The target is a BolA family transcriptional regulator from unclassified Rickettsiales.

Target sequence: MKIKIYHKLKSFFDPSILEVENESELHKGHSQSPNSGNSHFFVKIKSQKLSNVSKVNGQRMIYDVLSEEMSNEIHALRIKILY

Starting minibinder sequence: NDDDVELNPEAILADDEDDSPMVKEVKKIVKSAVLEVAEELKDKKLKRKLRRNQKEIFRVALDIAKVLRKSIKDPKRLKRKAKRILIALAENAN

Predicted starting complex, target first:
Amino acid sequence: MKIKIYHKLKSFFDPSILEVENESELHKGHSQSPNSGNSHFFVKIKSQKLSNVSKVNGQRMIYDVLSEEMSNEIHALRIKILY
Amino acid sequence: NDDDVELNPEAILADDEDDSPMVKEVKKIVKSAVLEVAEELKDKKLKRKLRRNQKEIFRVALDIAKVLRKSIKDPKRLKRKAKRILIALAENAN
Repeated sequence: MKIKIYHKLKSFFDPSILEVENESELHKGHSQSPNSGNSHFFVKIKSQKLSNVSKVNGQRMIYDVLSEEMSNEIHALRIKILY
Repeated sequence: NDDDVELNPEAILADDEDDSPMVKEVKKIVKSAVLEVAEELKDKKLKRKLRRNQKEIFRVALDIAKVLRKSIKDPKRLKRKAKRILIALAENAN
């Protein structure tokens, strides 16, 4: 899943900075978190496509790119957009 | 001043005459998600960011939830996703 997220974001945003981390281990033991190891992700991204939009709308663009994954495998996605 | 405005999902996500039954259902789910986040969220800074940015956050969360509704048929599962999305949007807001 991490590799799939990375490739989709790289392809769409052509970012100068892209980091994708699996944070599922930090949420192990929570009643709402699956213990799959592939459910919680963090994305740090810098892209020209994000530089002229609001922080909230920039996150919308990221969720749209990952909409299929958000419906199935991604339980939670934390996003940090760098400008 | 926007920092003192209470969360008002009913006004921001009010039904439109042109809303389909699916859109009305998703609006209801997102409104419920907002109310649960408001009750459960403990972080004062994050709660303030949510209130300050609620118009944009609720509309964006609705748009995302409408897309996810195509694949997520269970309304309880969609609400849980909406709650996490609301929190994530607030975390990155001004």

All structures and binding outcomes described here are computed predictions, not experimental measurements.

## Candidate 1

Q: What happens when the binder's third helix takes two mutations, valine 67 to lysine and serine 71 to arginine?

A: The candidate ranks higher and becomes the baseline. The old side chains only graze the target, whereas Lys67 forms a salt bridge with target Asp64, despite the like-charged Arg60 nearby, and Arg71 lies against target Glu68 and Ser71. Long, positive side chains probably suit this acidic stretch.

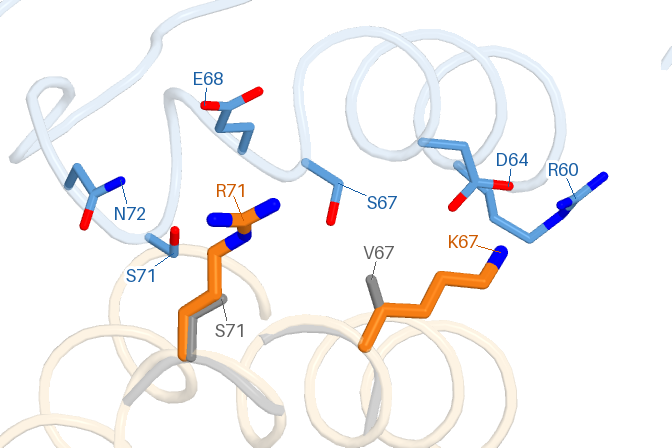
Valine 67 to lysine and serine 71 to arginine, with old side chains gray, new ones orange, and target residues, including Asp64 and Glu68, blue. In every panel, a dashed line is a polar contact in that particular model; the text follows the consensus of the predictions, so the two can differ.

## Candidate 2

Q: How do alanine 65 to leucine and arginine 84 to proline fare?

A: They rank higher, and both carry forward. Binder position 65 has no lasting target contact either way. In the fourth helix, Pro84 keeps the contact with target Ala76 but gives up arginine's hydrogen bond to His75. The contacts do not explain the gain.

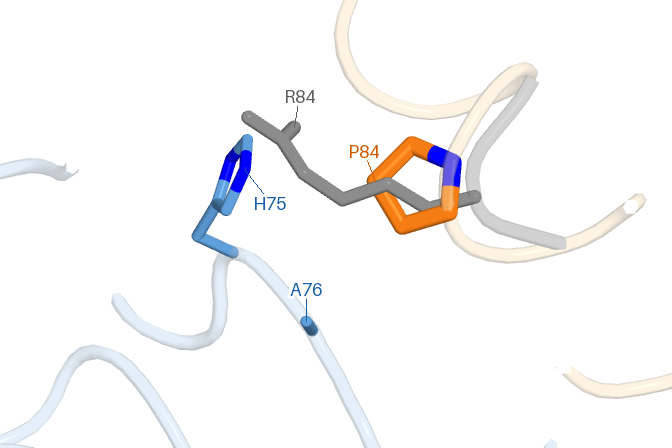
Arginine 84 to proline, beside target His75 and Ala76.

## Candidate 3

Q: What about leucine 68 to phenylalanine with alanine 93 to lysine?

A: This candidate is expected to be a weaker binder, so the baseline stays. Lys93 gains contact with target Val56, but Phe68 loses leucine's contact with target Ser71. Binder Ile57, Ile85 and Asn94 also lose interactions, perhaps because the bulky ring shifts the fit.

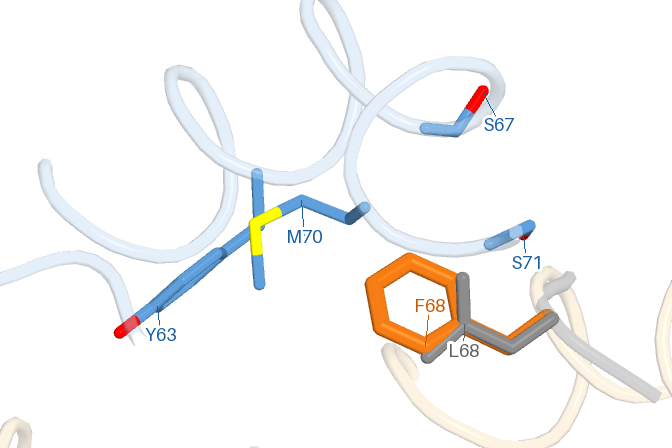
Leucine 68 to phenylalanine, near target Ser67, Met70 and Ser71.

## Candidate 4

Q: Where do lysine 67 to isoleucine and arginine 80 to lysine leave the design?

A: It ranks lower than the baseline. Binder position 80 only brushes target His75 with either residue. The likelier cause is Ile67, which is uncharged and cannot keep the salt bridge to target Asp64.

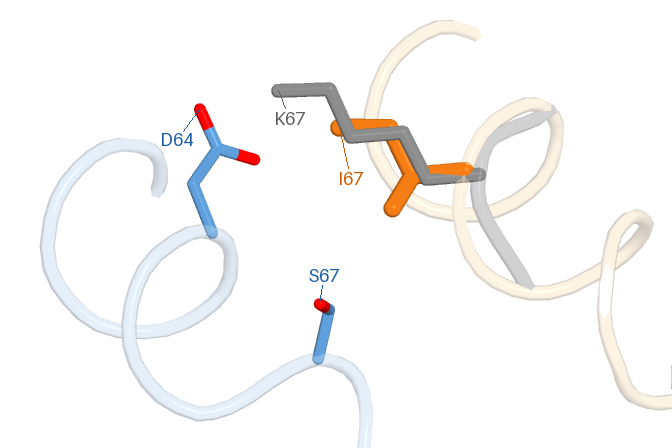
Lysine 67 to isoleucine, opposite target Asp64 and Ser67.

## Candidate 5

Q: What follows from arginine 80 to histidine and proline 84 to serine?

A: The pair ranks lower and is dropped. His80 settles against target His75, and binder Lys81 gains a hydrogen bond to that residue's backbone. Ser84, however, largely loses proline's contact with target Ala76, and that small nonpolar fit may matter more.

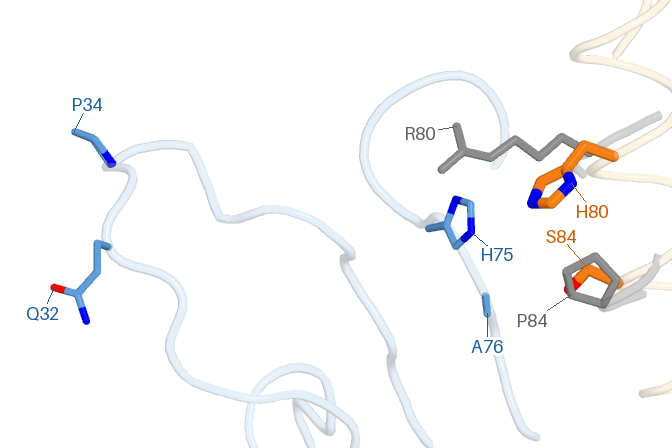
Arginine 80 to histidine and proline 84 to serine, by target His75 and Ala76.

## Candidate 6

Q: How does the baseline respond to isoleucine 64 to threonine and arginine 71 to lysine?

A: The result is expected to be a weaker binder. Lys71 touches the same target residues as arginine. The smaller, more polar Thr64 keeps target Tyr63 but loses Arg60, a possible cost that new contacts from binder Ala88 and Leu89 do not appear to repay.

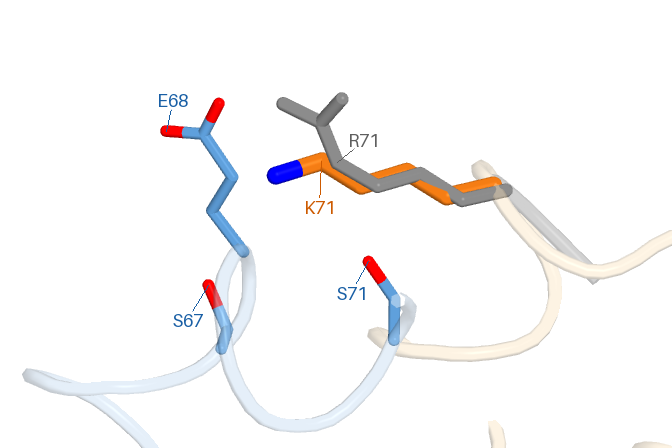
Arginine 71 to lysine, alongside target Ser67, Glu68 and Ser71.

## Candidate 7

Q: What is the effect of lysine 67 to asparagine plus asparagine 92 to valine?

A: The candidate ranks lower, and neither mutation is kept. Asn67 forfeits the salt bridge to target Asp64. Val92 rests against target Lys55, Val56 and Gln59, but its side chain cannot replace asparagine's hydrogen bonds to Gln59 and the Ile79 backbone. Either loss could be responsible.

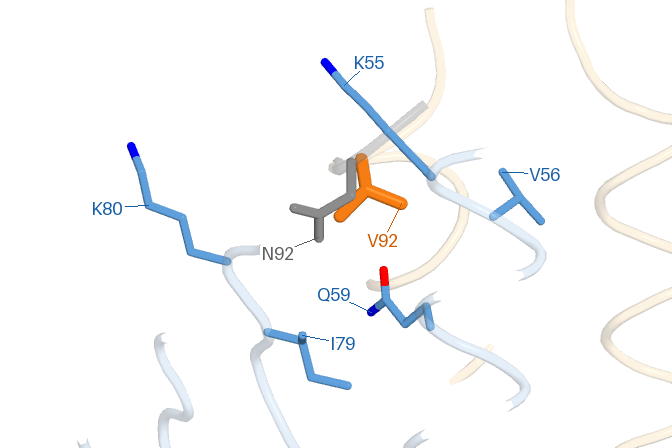
Asparagine 92 to valine, among target Lys55, Val56, Gln59 and Ile79.

## Candidate 8

Q: And if proline 84 to serine is paired with asparagine 92 to leucine?

A: The design ranks far lower than the baseline. No reliable bound arrangement emerges, so the new contacts are unknown. In the baseline, Pro84 meets target Ala76, and Asn92 makes hydrogen bonds that a leucine side chain could not supply.

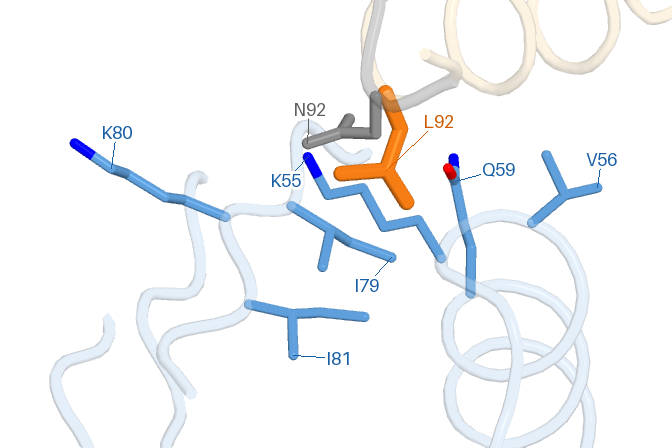
Asparagine 92 to leucine, with target Lys55, Gln59 and Ile79.

## Candidate 9

Q: How do lysine 81 to tyrosine and asparagine 92 to glutamine compare with the baseline?

A: A much weaker binder is expected. Tyr81 retains the hydrogen bonds to the backbone of target Met70 and Ile74. Gln92 still bonds to the target's Ile79 backbone, though no longer to Gln59, and binder Ile85 parts from target Met70. These modest changes do not fully explain so large a drop.

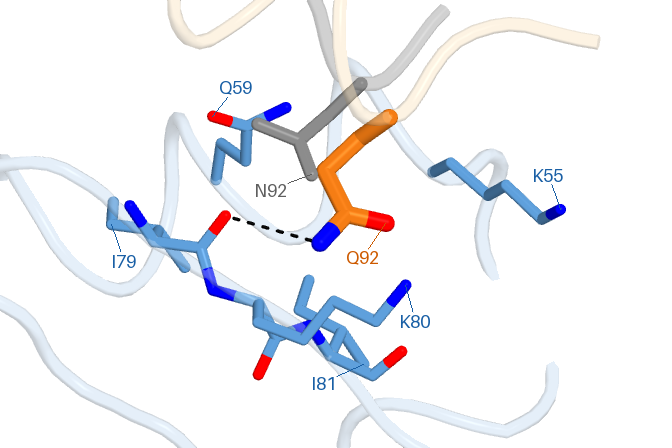
Asparagine 92 to glutamine, near target Gln59 and Ile79.

## Candidate 10

Q: What comes of isoleucine 72 to glutamine with leucine 89 to valine?

A: This combination ranks far lower and is set aside. In the binder's loop, Gln72 trades packing against target Ser71 for a hydrogen bond to its backbone. The shorter Val89 meets target Val56 instead of Gln59, and binder Ile57 and Asn94 lose interactions. Added hydrogen bonding seems a poor substitute for the original fit.

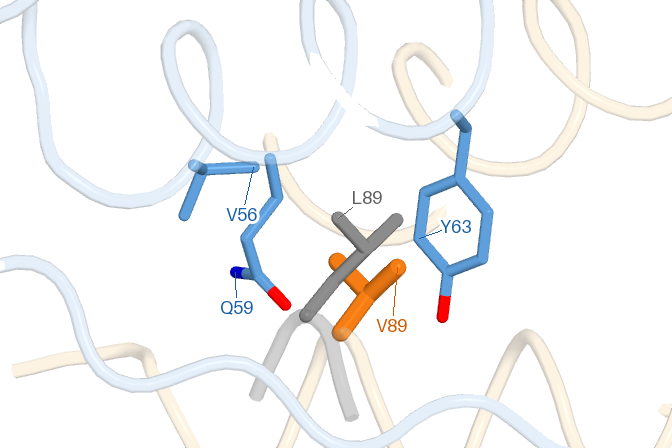
Leucine 89 to valine, beside target Val56, Gln59 and Tyr63.

## Candidate 11

Q: What about isoleucine 57 to leucine with alanine 88 to asparagine?

A: The candidate ranks far higher and becomes the baseline. Leu57 touches target Val56, as isoleucine does. Where Ala88 scarcely reaches the target, Asn88 hydrogen-bonds to its Gln59, Tyr63 and Ile79 backbone and lies against Arg78. An amide can both donate and accept hydrogen bonds, here engaging a target helix and strand together. This probably drives the gain, even as binder Glu56 and Asn92 lose their bonds to target Ser54 and Gln59, respectively.

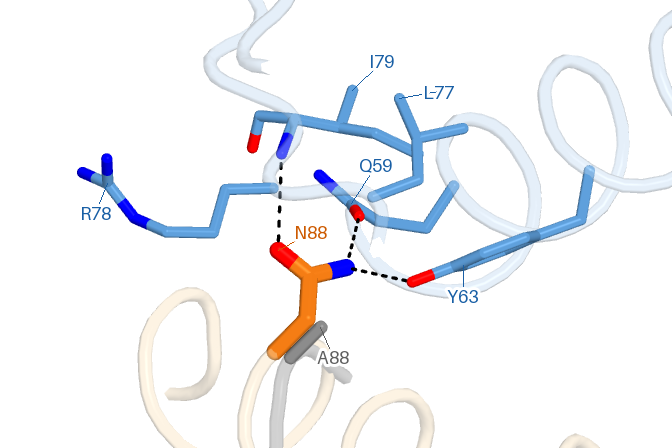
Alanine 88 to asparagine, among target Gln59, Tyr63, Arg78 and Ile79.

## Candidate 12

Q: How do asparagine 88 to phenylalanine and asparagine 94 to glutamate fare?

A: They are expected to give a much weaker binder and are not kept. Phe88 lies along target Ala76, Leu77 and Arg78 but makes none of asparagine's hydrogen bonds, and Glu94 loses the bond to target Lys55. Binder Glu56 and Asn92 regain theirs, which suggests that the network around Asn88 is worth more.

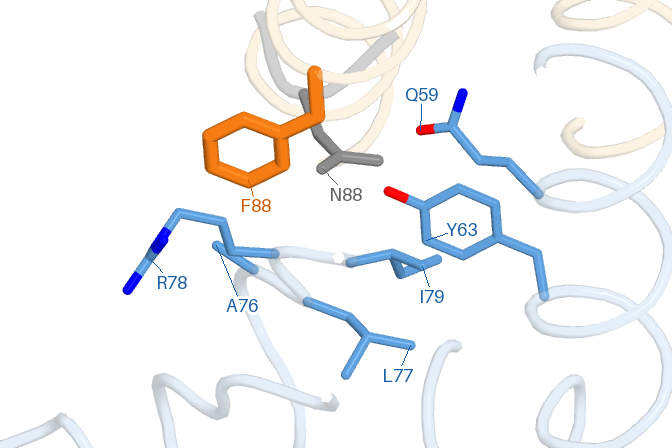
Asparagine 88 to phenylalanine, by target Ala76, Leu77 and Arg78.

## Candidate 13

Q: What happens with glutamate 56 to aspartate and arginine 71 to tyrosine?

A: The candidate ranks about the same, and the baseline stays. The shorter Asp56 only skims target Val56, while Tyr71 keeps target Glu68 and Ser71 and adds Ser67. Binder position 71 may not need a charge, although opposing effects could be cancelling.

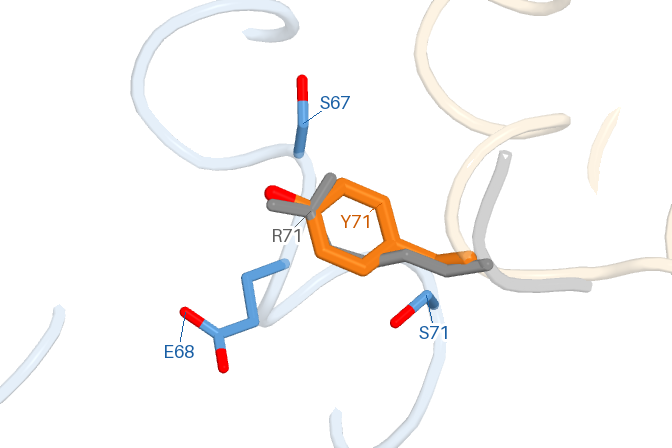
Arginine 71 to tyrosine, alongside target Ser67, Glu68 and Ser71.

## Candidate 14

Q: Where do leucine 68 to phenylalanine and isoleucine 72 to asparagine place the design?

A: It ranks far lower than the baseline. Phe68 keeps leucine's partners, and Asn72 adds hydrogen bonds to the target's Ser71 backbone and its own Asn72. Yet binder Arg77 loses its bond to that backbone, and binder Ile85 loses target Met70. The latter contact disappears in both Phe68 candidates, hinting at crowding by the ring.

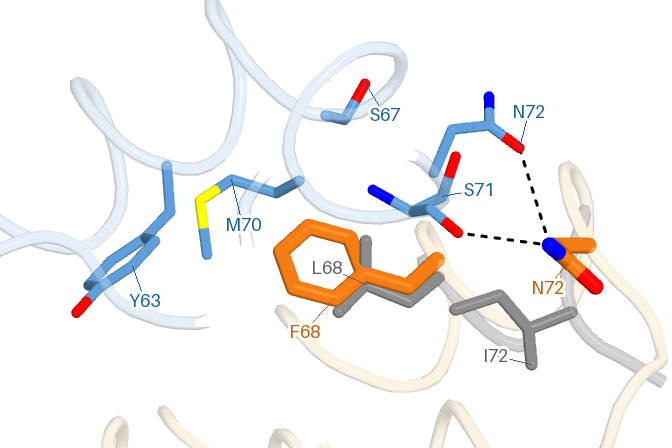
Leucine 68 to phenylalanine and isoleucine 72 to asparagine, near target Met70, Ser71 and Asn72.

## Candidate 15

Q: What follows from leucine 68 to glutamine and isoleucine 85 to valine?

A: A weaker binder is expected, so both are dropped. Gln68 gains hydrogen bonds to the backbone of target Ser67 and Ser71 but packs less against Ser67. The smaller Val85 holds target Tyr63 and loses Met70. Together they probably thin the nonpolar cover over that methionine.

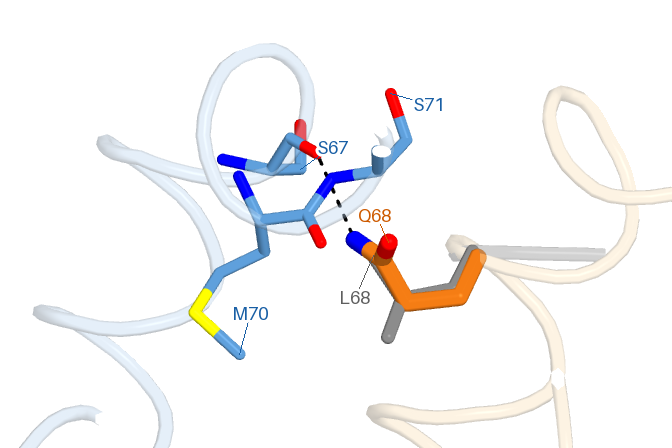
Leucine 68 to glutamine, beside target Ser67, Met70 and Ser71.

## Candidate 16

Q: What is the effect of isoleucine 64 to leucine plus lysine 67 to alanine?

A: The pair ranks lower, leaving the baseline in place. Leu64 preserves the contacts with target Arg60 and Tyr63, but Ala67 cannot reach Asp64. Every candidate that removes this salt bridge ranks lower, which points to its value, though each carries a second mutation.

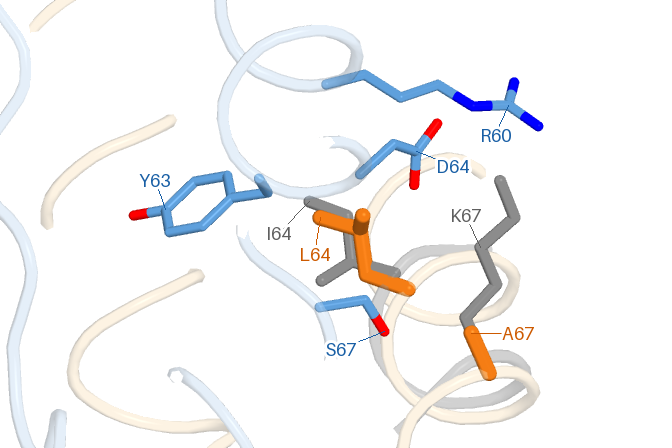
Isoleucine 64 to leucine and lysine 67 to alanine, opposite target Arg60, Tyr63 and Asp64.

## What the predictions favor

The best design is candidate 11, which is expected to be a much stronger binder than the start. It carries Leu57, Leu65, Lys67, Arg71, Pro84 and Asn88.

Final sequence: NDDDVELNPEAILADDEDDSPMVKEVKKIVKSAVLEVAEELKDKKLKRKLRRNQKELFRVALDILKKLRKRIKDPKRLKRKAKPILINLAENAN

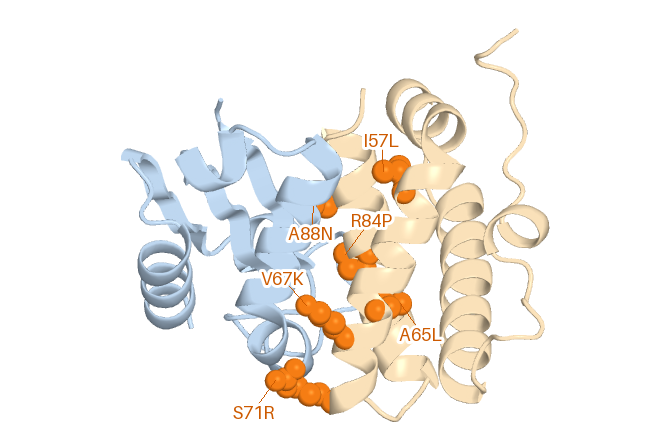
The final complex, with the target pale blue, the binder pale orange, and side chains that differ from the start as orange spheres.

Because the mutations come in pairs, each position's preference is an inference. The predictions favor polar side chains with well-placed partners: asparagine at binder position 88 for target Gln59, Tyr63 and the Ile79 backbone, another at 92 for that same backbone, and lysine at 67 for target Asp64. Binder Arg77, Lys81 and Asn94 supply further hydrogen bonds.

Around these, the predictions favor aliphatic packing. Binder Leu57 and Val60 cover target Val56, binder Ile64, Leu68 and Ile85 cover target Tyr63 and Met70 between them, and binder Ile72 and Leu89 meet target Ser71 and Gln59, respectively. Proline appears to suit binder position 84, while 71 seems to accept a large side chain, whether arginine or tyrosine.

The changes to avoid in the binder are removing the charge at 67, replacing the asparagines at 88 or 92, putting phenylalanine at 68, and making the packing residues at 64, 68, 72, 84, 85 or 89 smaller or more polar. On this target, extra hydrogen bonds appear to help when the surrounding packing survives.